Q: An arginine sits in a loop beside a short helix of the target, a transposase IS200-like domain-containing protein from Chloroflexota. A two-helix minibinder is modelled against both.

Target: MNGRDISRPYKHRVISQSSIFERGALCLNDQTNFPKRKSPRLVGYDYAREGAYSITVCTHERINHFGQITNGIMYLNAIGMIVNTCWNEIPIHYPSVELDAFVIMPNHLHGILVFDDLVSVSAHSRSLGVIVSTFKAAVTRRIAKLTLTEPPTRLWQRNYYDHIIRNEADLNRIREYVMSNPERWQEDRFYGM

Starting binder: MKKTKKEILEEMLEDHIYLLKYQIKEFEEERENGELTPEIRESNIKNIIINIDAIKDLKEKLQ

What kind of evidence do we have?

A: All structures and changes in binding here are predictions, not measurements. Swaps are always in the binder, and residues numbered above 63 belong to the target.

Q: What happens with glutamate 14 to arginine, glutamate 30 to lysine and serine 43 to phenylalanine?

A: Glu14 forms a salt bridge with the target's Arg141 and Glu30 with its Arg158, which Ser43 also touches. Predicted binding is far weaker. No reliable pose emerges, plausibly because positive charges now face both arginines.

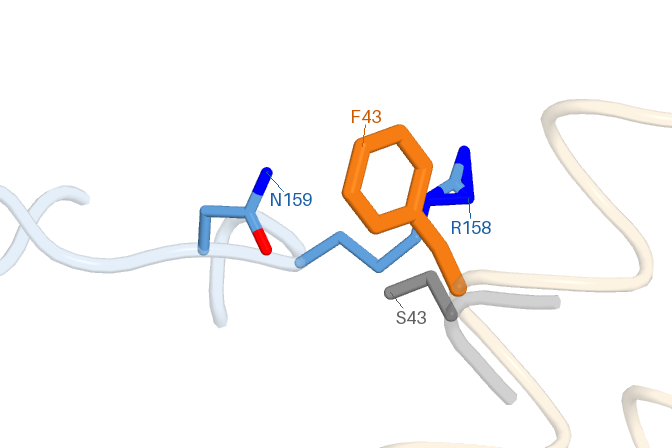
Serine 43 to phenylalanine near Arg158 and Asn159, with the old side chain gray, the new orange and the target blue. Dashes in these pictures mark polar contacts in a single prediction; the description keeps to bonds found in a majority of the models.

Q: And isoleucine 8 to valine, glutamate 26 to tryptophan and isoleucine 40 to threonine?

A: The originals rest on Ile92, Arg154 and Arg158, respectively. Predicted affinity increases, making this the current lead. Val8 and Thr40 keep those partners, while Trp26 spans Thr153, Arg154 and Arg158. Its broad ring may suit the arginines' flat faces, though its contribution isn't isolated.

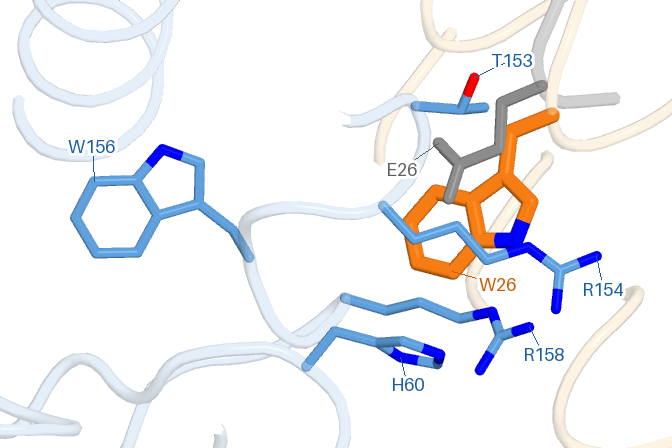
Glutamate 26 to tryptophan among the target's His60, Thr153, Arg154, Trp156 and Arg158.

Q: What about asparagine 51 to threonine?

A: Asn51 only grazes Ser133. Predicted binding is weaker. Thr51 makes no lasting contact, and Ser43 loses a hydrogen bond to Asn159, so the effect may be indirect.

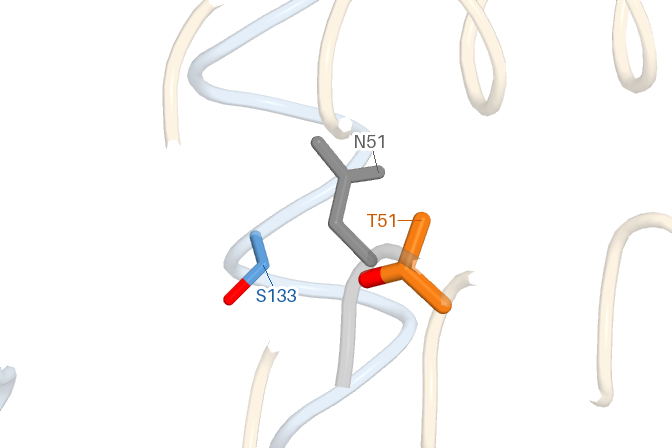
Asparagine 51 to threonine beside Ser133.

Q: Glutamate 14 to leucine, aspartate 15 to glutamine and isoleucine 50 to valine?

A: Both acids pair with Arg141, and Ile50 lies against Val130. Predicted affinity decreases sharply. The binder has no dependable placement, perhaps because Arg141 loses both charged partners.

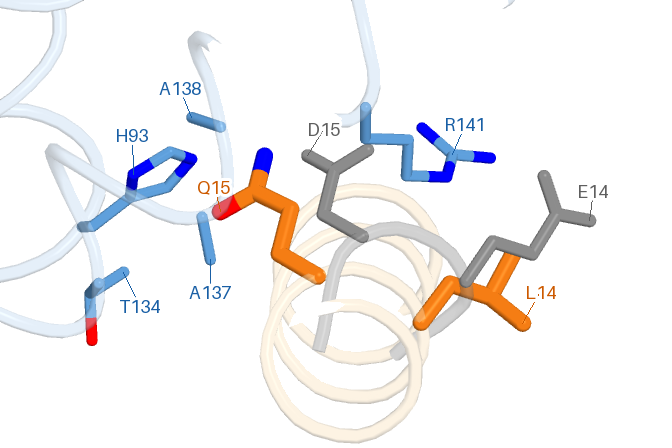
Glutamate 14 to leucine and aspartate 15 to glutamine near Ala137, Ala138 and Arg141.

Q: How about methionine 12 to histidine, leucine 19 to glutamine and glutamate 29 to tryptophan?

A: Met12 nestles against His93 and Tyr94, Leu19 covers Ala137, and Glu29 brushes Thr153 and Arg154. Predicted binding is much weaker. The pose is uncertain, but making two hydrophobic contacts polar is a likely cost.

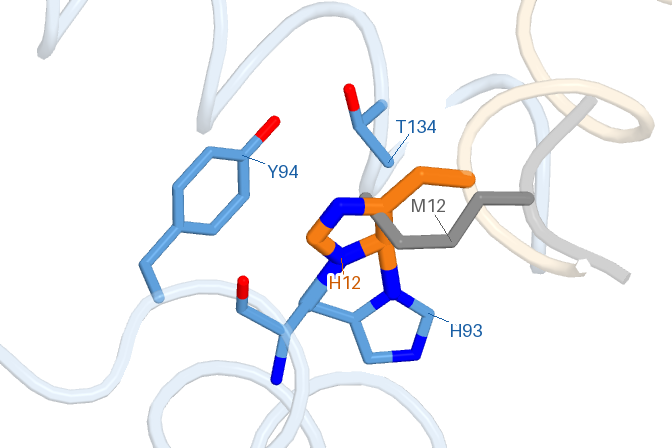
Methionine 12 to histidine near His93 and Tyr94.

Q: Valine 8 to serine, tryptophan 26 to glutamine and asparagine 44 to tyrosine?

A: Val8 touches Ile92, Trp26 covers the arginine-bearing loop, and Asn44 hydrogen-bonds to Arg158. Predicted affinity decreases greatly. Ser8 leaves Ile92, and Tyr44 merely leans on Arg158. Gln26 bonds to Thr153's backbone, which probably cannot replace the ring's packing.

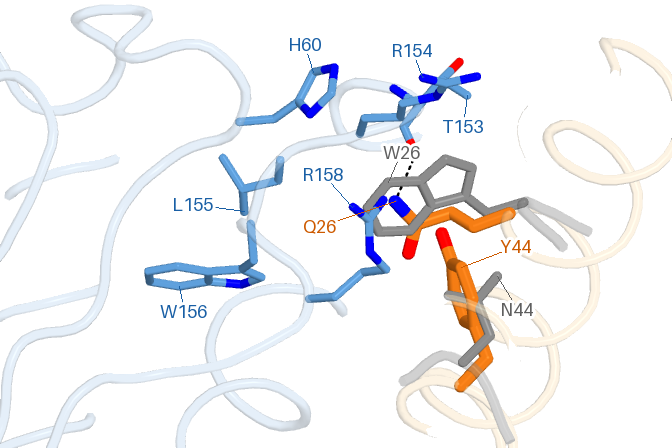
Tryptophan 26 to glutamine and asparagine 44 to tyrosine near Thr153, Arg154 and Arg158.

Q: What comes of tyrosine 18 to phenylalanine, glutamate 29 to lysine and glutamate 30 to valine?

A: Tyr18 sits against Thr140, Arg141, Ala144 and Pro151, Glu29 skims the loop, and Glu30 pairs with Arg158. Predicted binding is weaker. Phe18 keeps the same neighbors, so the likelier cause is Arg158 losing both its salt bridge and Asn44's hydrogen bond.

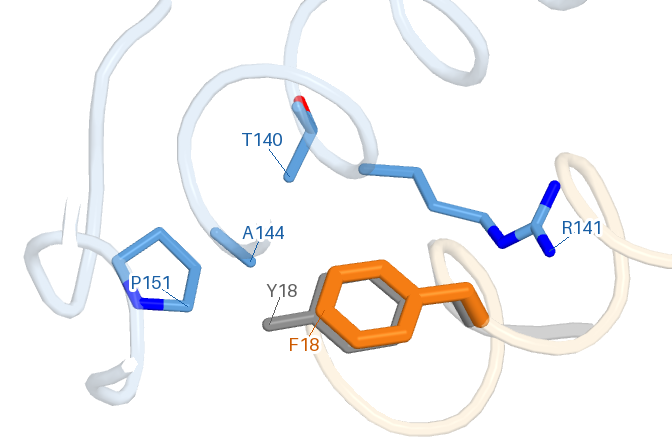
Tyrosine 18 to phenylalanine among Thr140, Arg141, Ala144 and Pro151.

Q: Glutamate 10 to lysine, tyrosine 22 to glutamine and asparagine 51 to threonine?

A: Glu10 has no steady partner, and Asn51 hardly reaches Ser133. Tyr22 touches Thr140 and both packs and hydrogen-bonds along Pro151 to Thr153. Predicted affinity decreases. The binder shifts, leaving Gln22 little contact and breaking His16's bond to Thr134. Since Thr51 is unfavorable alone, Gln22 may not be responsible.

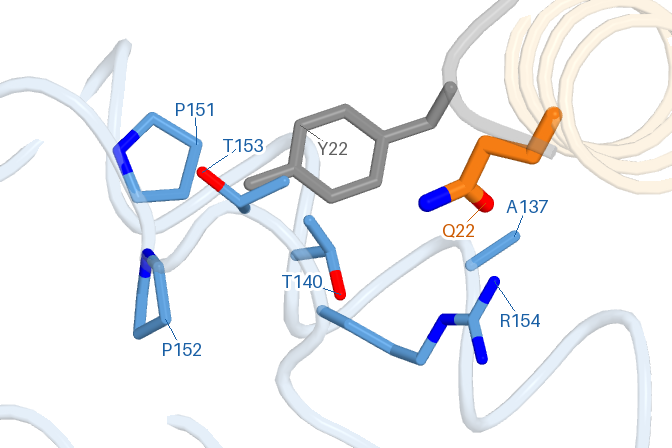
Tyrosine 22 to glutamine near Thr140, Pro151, Pro152 and Thr153.

Q: And aspartate 15 to alanine, tyrosine 22 to lysine and glutamate 30 to tyrosine?

A: The acids pair with Arg141 and Arg158, while Tyr22 lines the loop. Predicted binding is far weaker. No trustworthy pose results, possibly because two acids vanish and a lysine arrives opposite a positive surface.

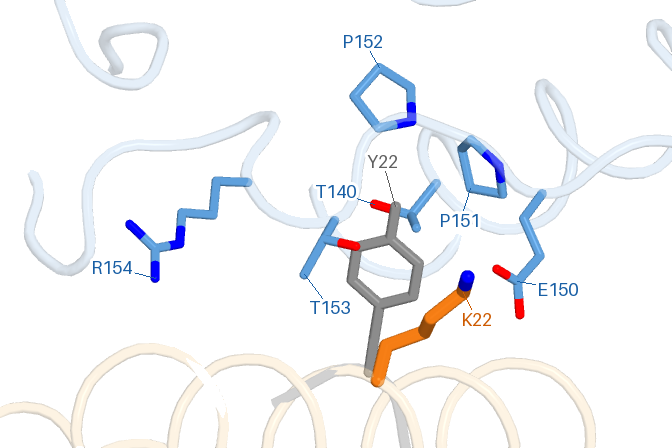
Tyrosine 22 to lysine near Thr140, Pro151 and Thr153, overlaid on the earlier pose.

Q: What does isoleucine 50 to phenylalanine do?

A: Ile50 meets Val130. There is a large decrease in predicted affinity. Phe50 lies on Gly129 instead, and Ser43's bond to Asn159 disappears, suggesting the ring fits poorly here.

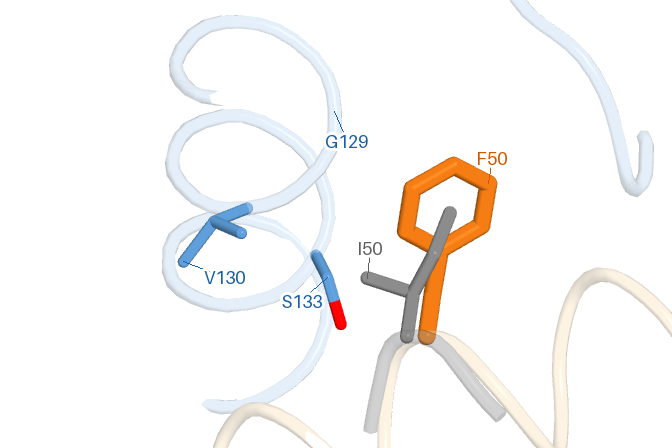
Isoleucine 50 to phenylalanine near Gly129 and Val130.

Q: Histidine 16 to phenylalanine?

A: His16 rests on Ser133 and Thr134, hydrogen-bonding to the latter. Predicted binding becomes much weaker. Phe16 touches both but cannot make that bond, so these hydroxyl-bearing residues seem to want a polar partner.

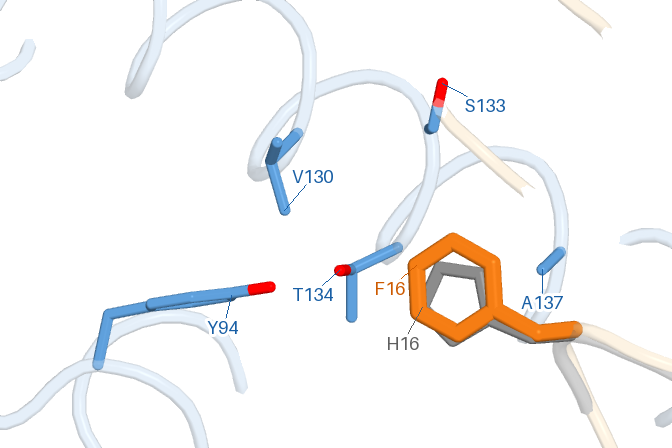
Histidine 16 to phenylalanine beside Ser133 and Thr134.

Q: Glutamate 11 to tyrosine?

A: Glu11 forms a salt bridge with Arg142. Predicted affinity decreases steeply. Tyr11 only brushes Arg141, so it apparently gives up a favorable charge for little packing.

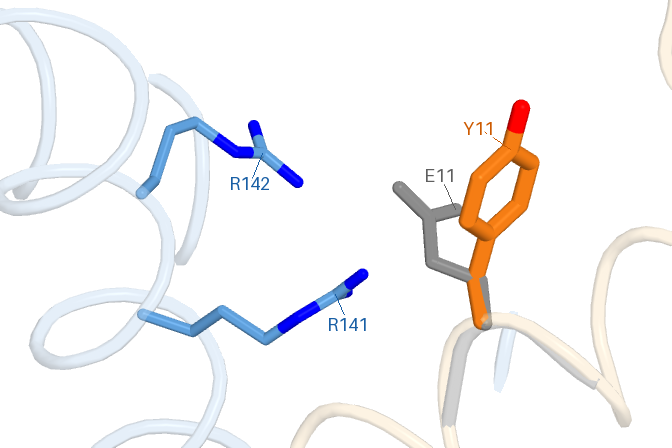
Glutamate 11 to tyrosine near Arg141 and Arg142.

Q: How does aspartate 15 to histidine fare?

A: Asp15 tucks against Ala137 and Ala138 and pairs with Arg141. Predicted binding is far weaker. This swap alone leaves no reliable pose, suggesting the spot needs a small acid, consistent with the glutamine and alanine variants.

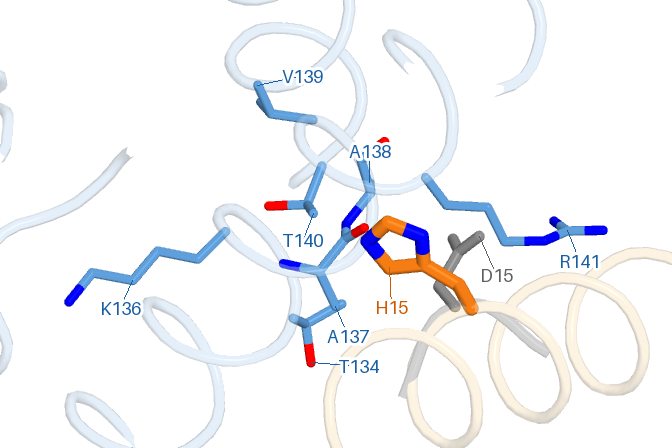
Aspartate 15 to histidine near Ala137, Ala138 and Arg141, overlaid on the earlier pose.

Q: And asparagine 51 to tyrosine?

A: Asn51 makes just glancing contact with Ser133. Predicted affinity decreases greatly. Tyr51 packs against Ser133, and His16 and Trp26 gain contacts, so the contacts leave this result unexplained.

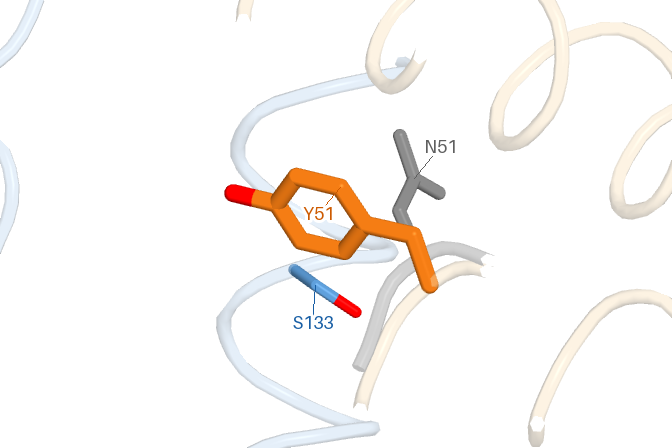
Asparagine 51 to tyrosine beside Ser133.

Q: What about tyrosine 22 to valine?

A: Tyr22 touches Thr140 and runs along Pro151 to Thr153, bonding to their backbone. Predicted binding is much stronger, and this variant becomes the current lead. Val22 touches only Thr153, but Lys25 joins it and Trp26 reaches Trp156. A compact, nonpolar side chain may let the helix settle against the loop. Glu11's salt bridge goes, so that pairing appears dispensable.

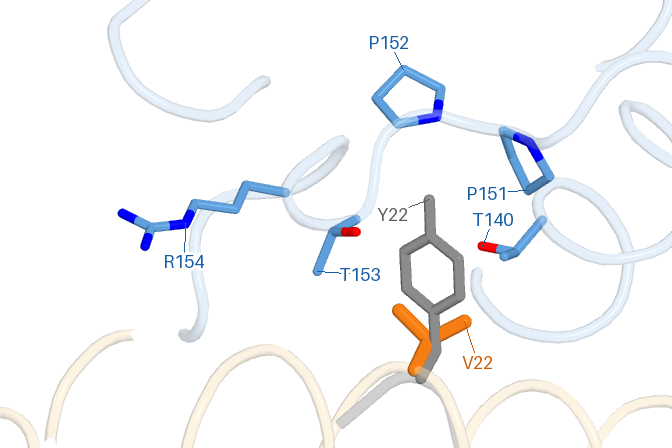
Tyrosine 22 to valine near Thr140, Pro151, Pro152 and Thr153.

Q: Tryptophan 26 to leucine, glutamate 29 to valine and asparagine 47 to leucine?

A: Trp26 contacts the target's His60, Thr153, Arg154, Trp156 and Arg158. Glu29 now pairs with Arg154, and Asn47 bonds to Arg158's backbone. Predicted affinity decreases sharply. Leu26 retains only Thr153 and Arg154, and both polar links vanish, probably loosening the hold on the loop.

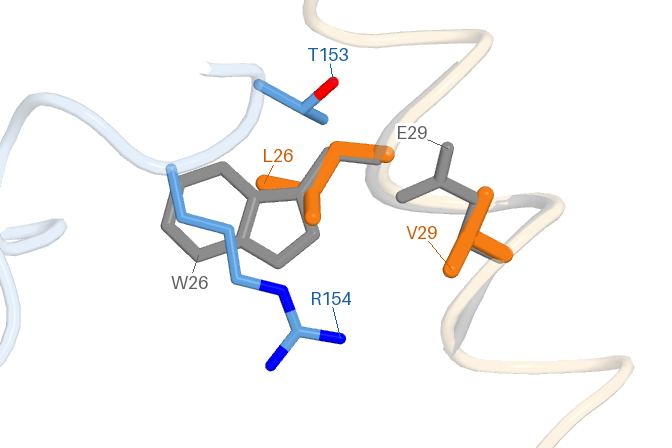
Tryptophan 26 to leucine and glutamate 29 to valine near Thr153 and Arg154, with the old binder overlaid on the new pose.

Q: Methionine 12 to alanine, glutamate 30 to glutamine and asparagine 44 to glutamate?

A: Met12 lies on His93 and Tyr94, while Glu30 and Asn44 engage Arg158. Predicted binding is far weaker. The placement is unreliable, though lost packing and a disturbed network around Arg158 could each contribute.

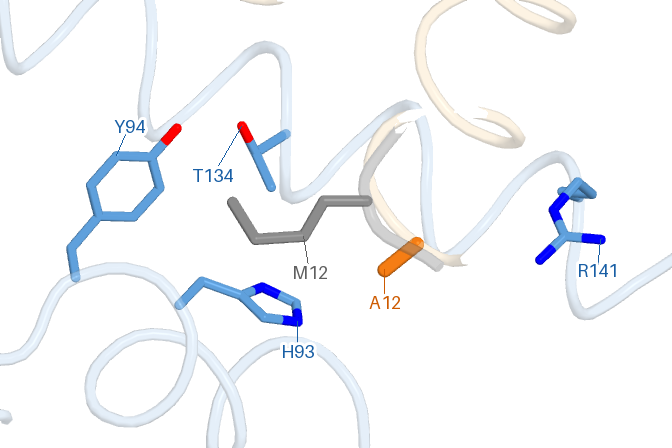
Methionine 12 to alanine near His93 and Tyr94, overlaid on the earlier pose.

Q: Leucine 19 to isoleucine, valine 22 to alanine and asparagine 47 to methionine?

A: Leu19 covers Ala137, Val22 meets Thr153, and Asn47 bonds to Arg158's backbone. Predicted affinity decreases greatly. Ile19 adds Thr140, Ala22 moves to Pro152, and Met47 cannot keep the bond. Trp26 leaves the target's His60 and Trp156, suggesting a poorer fit along the loop.

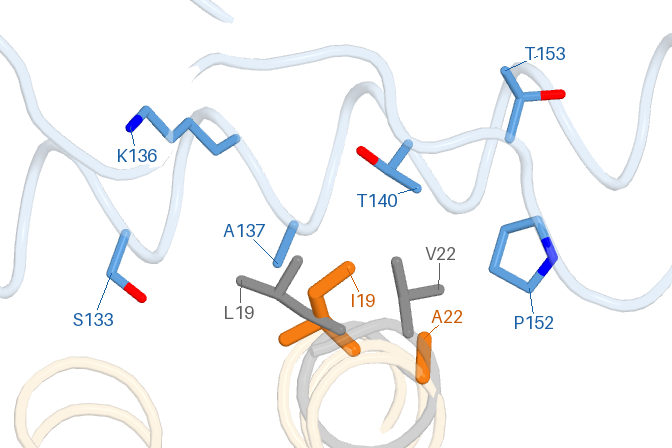
Leucine 19 to isoleucine and valine 22 to alanine near Ala137, Thr140, Pro152 and Thr153.

Q: Which design comes out best overall?

A: The one carrying Val8, Val22, Trp26 and Thr40. Its predicted binding is far stronger than the starting binder's, with a confidently modelled interface.

Final binder: MKKTKKEVLEEMLEDHIYLLKVQIKWFEEERENGELTPETRESNIKNIIINIDAIKDLKEKLQ

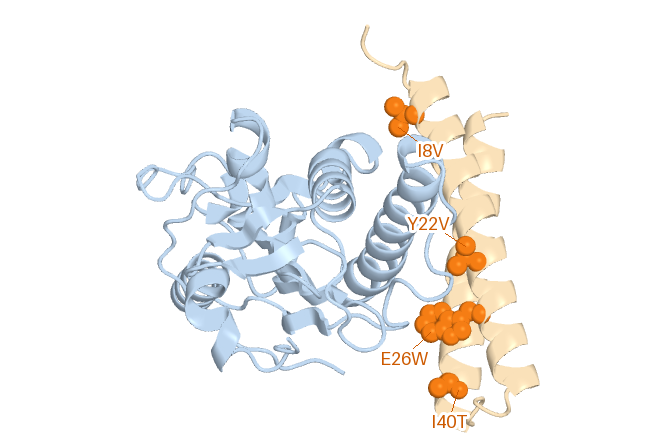
The final complex, with the target pale blue, the binder pale orange and changed side chains as orange spheres.

Q: What does this target want from a binder?

A: The predictions favor acids facing its arginines, most clearly Asp15 at Arg141, with support for Glu14 and Glu30. They favor polar His16 at Thr134, compact Val22 beside the loop and aliphatic Ile50 on Val130. Evidence from combined swaps also points to broad Trp26 across the loop, hydrophobic Met12 and Leu19, and hydrogen-bonding Asn44 and Asn47 at Arg158.

They disfavor stripping or reversing those negative charges, trading hydrogen bonds to Thr134 or Arg158 for plain packing, and putting large aromatic rings at binder positions 11, 50 or 51.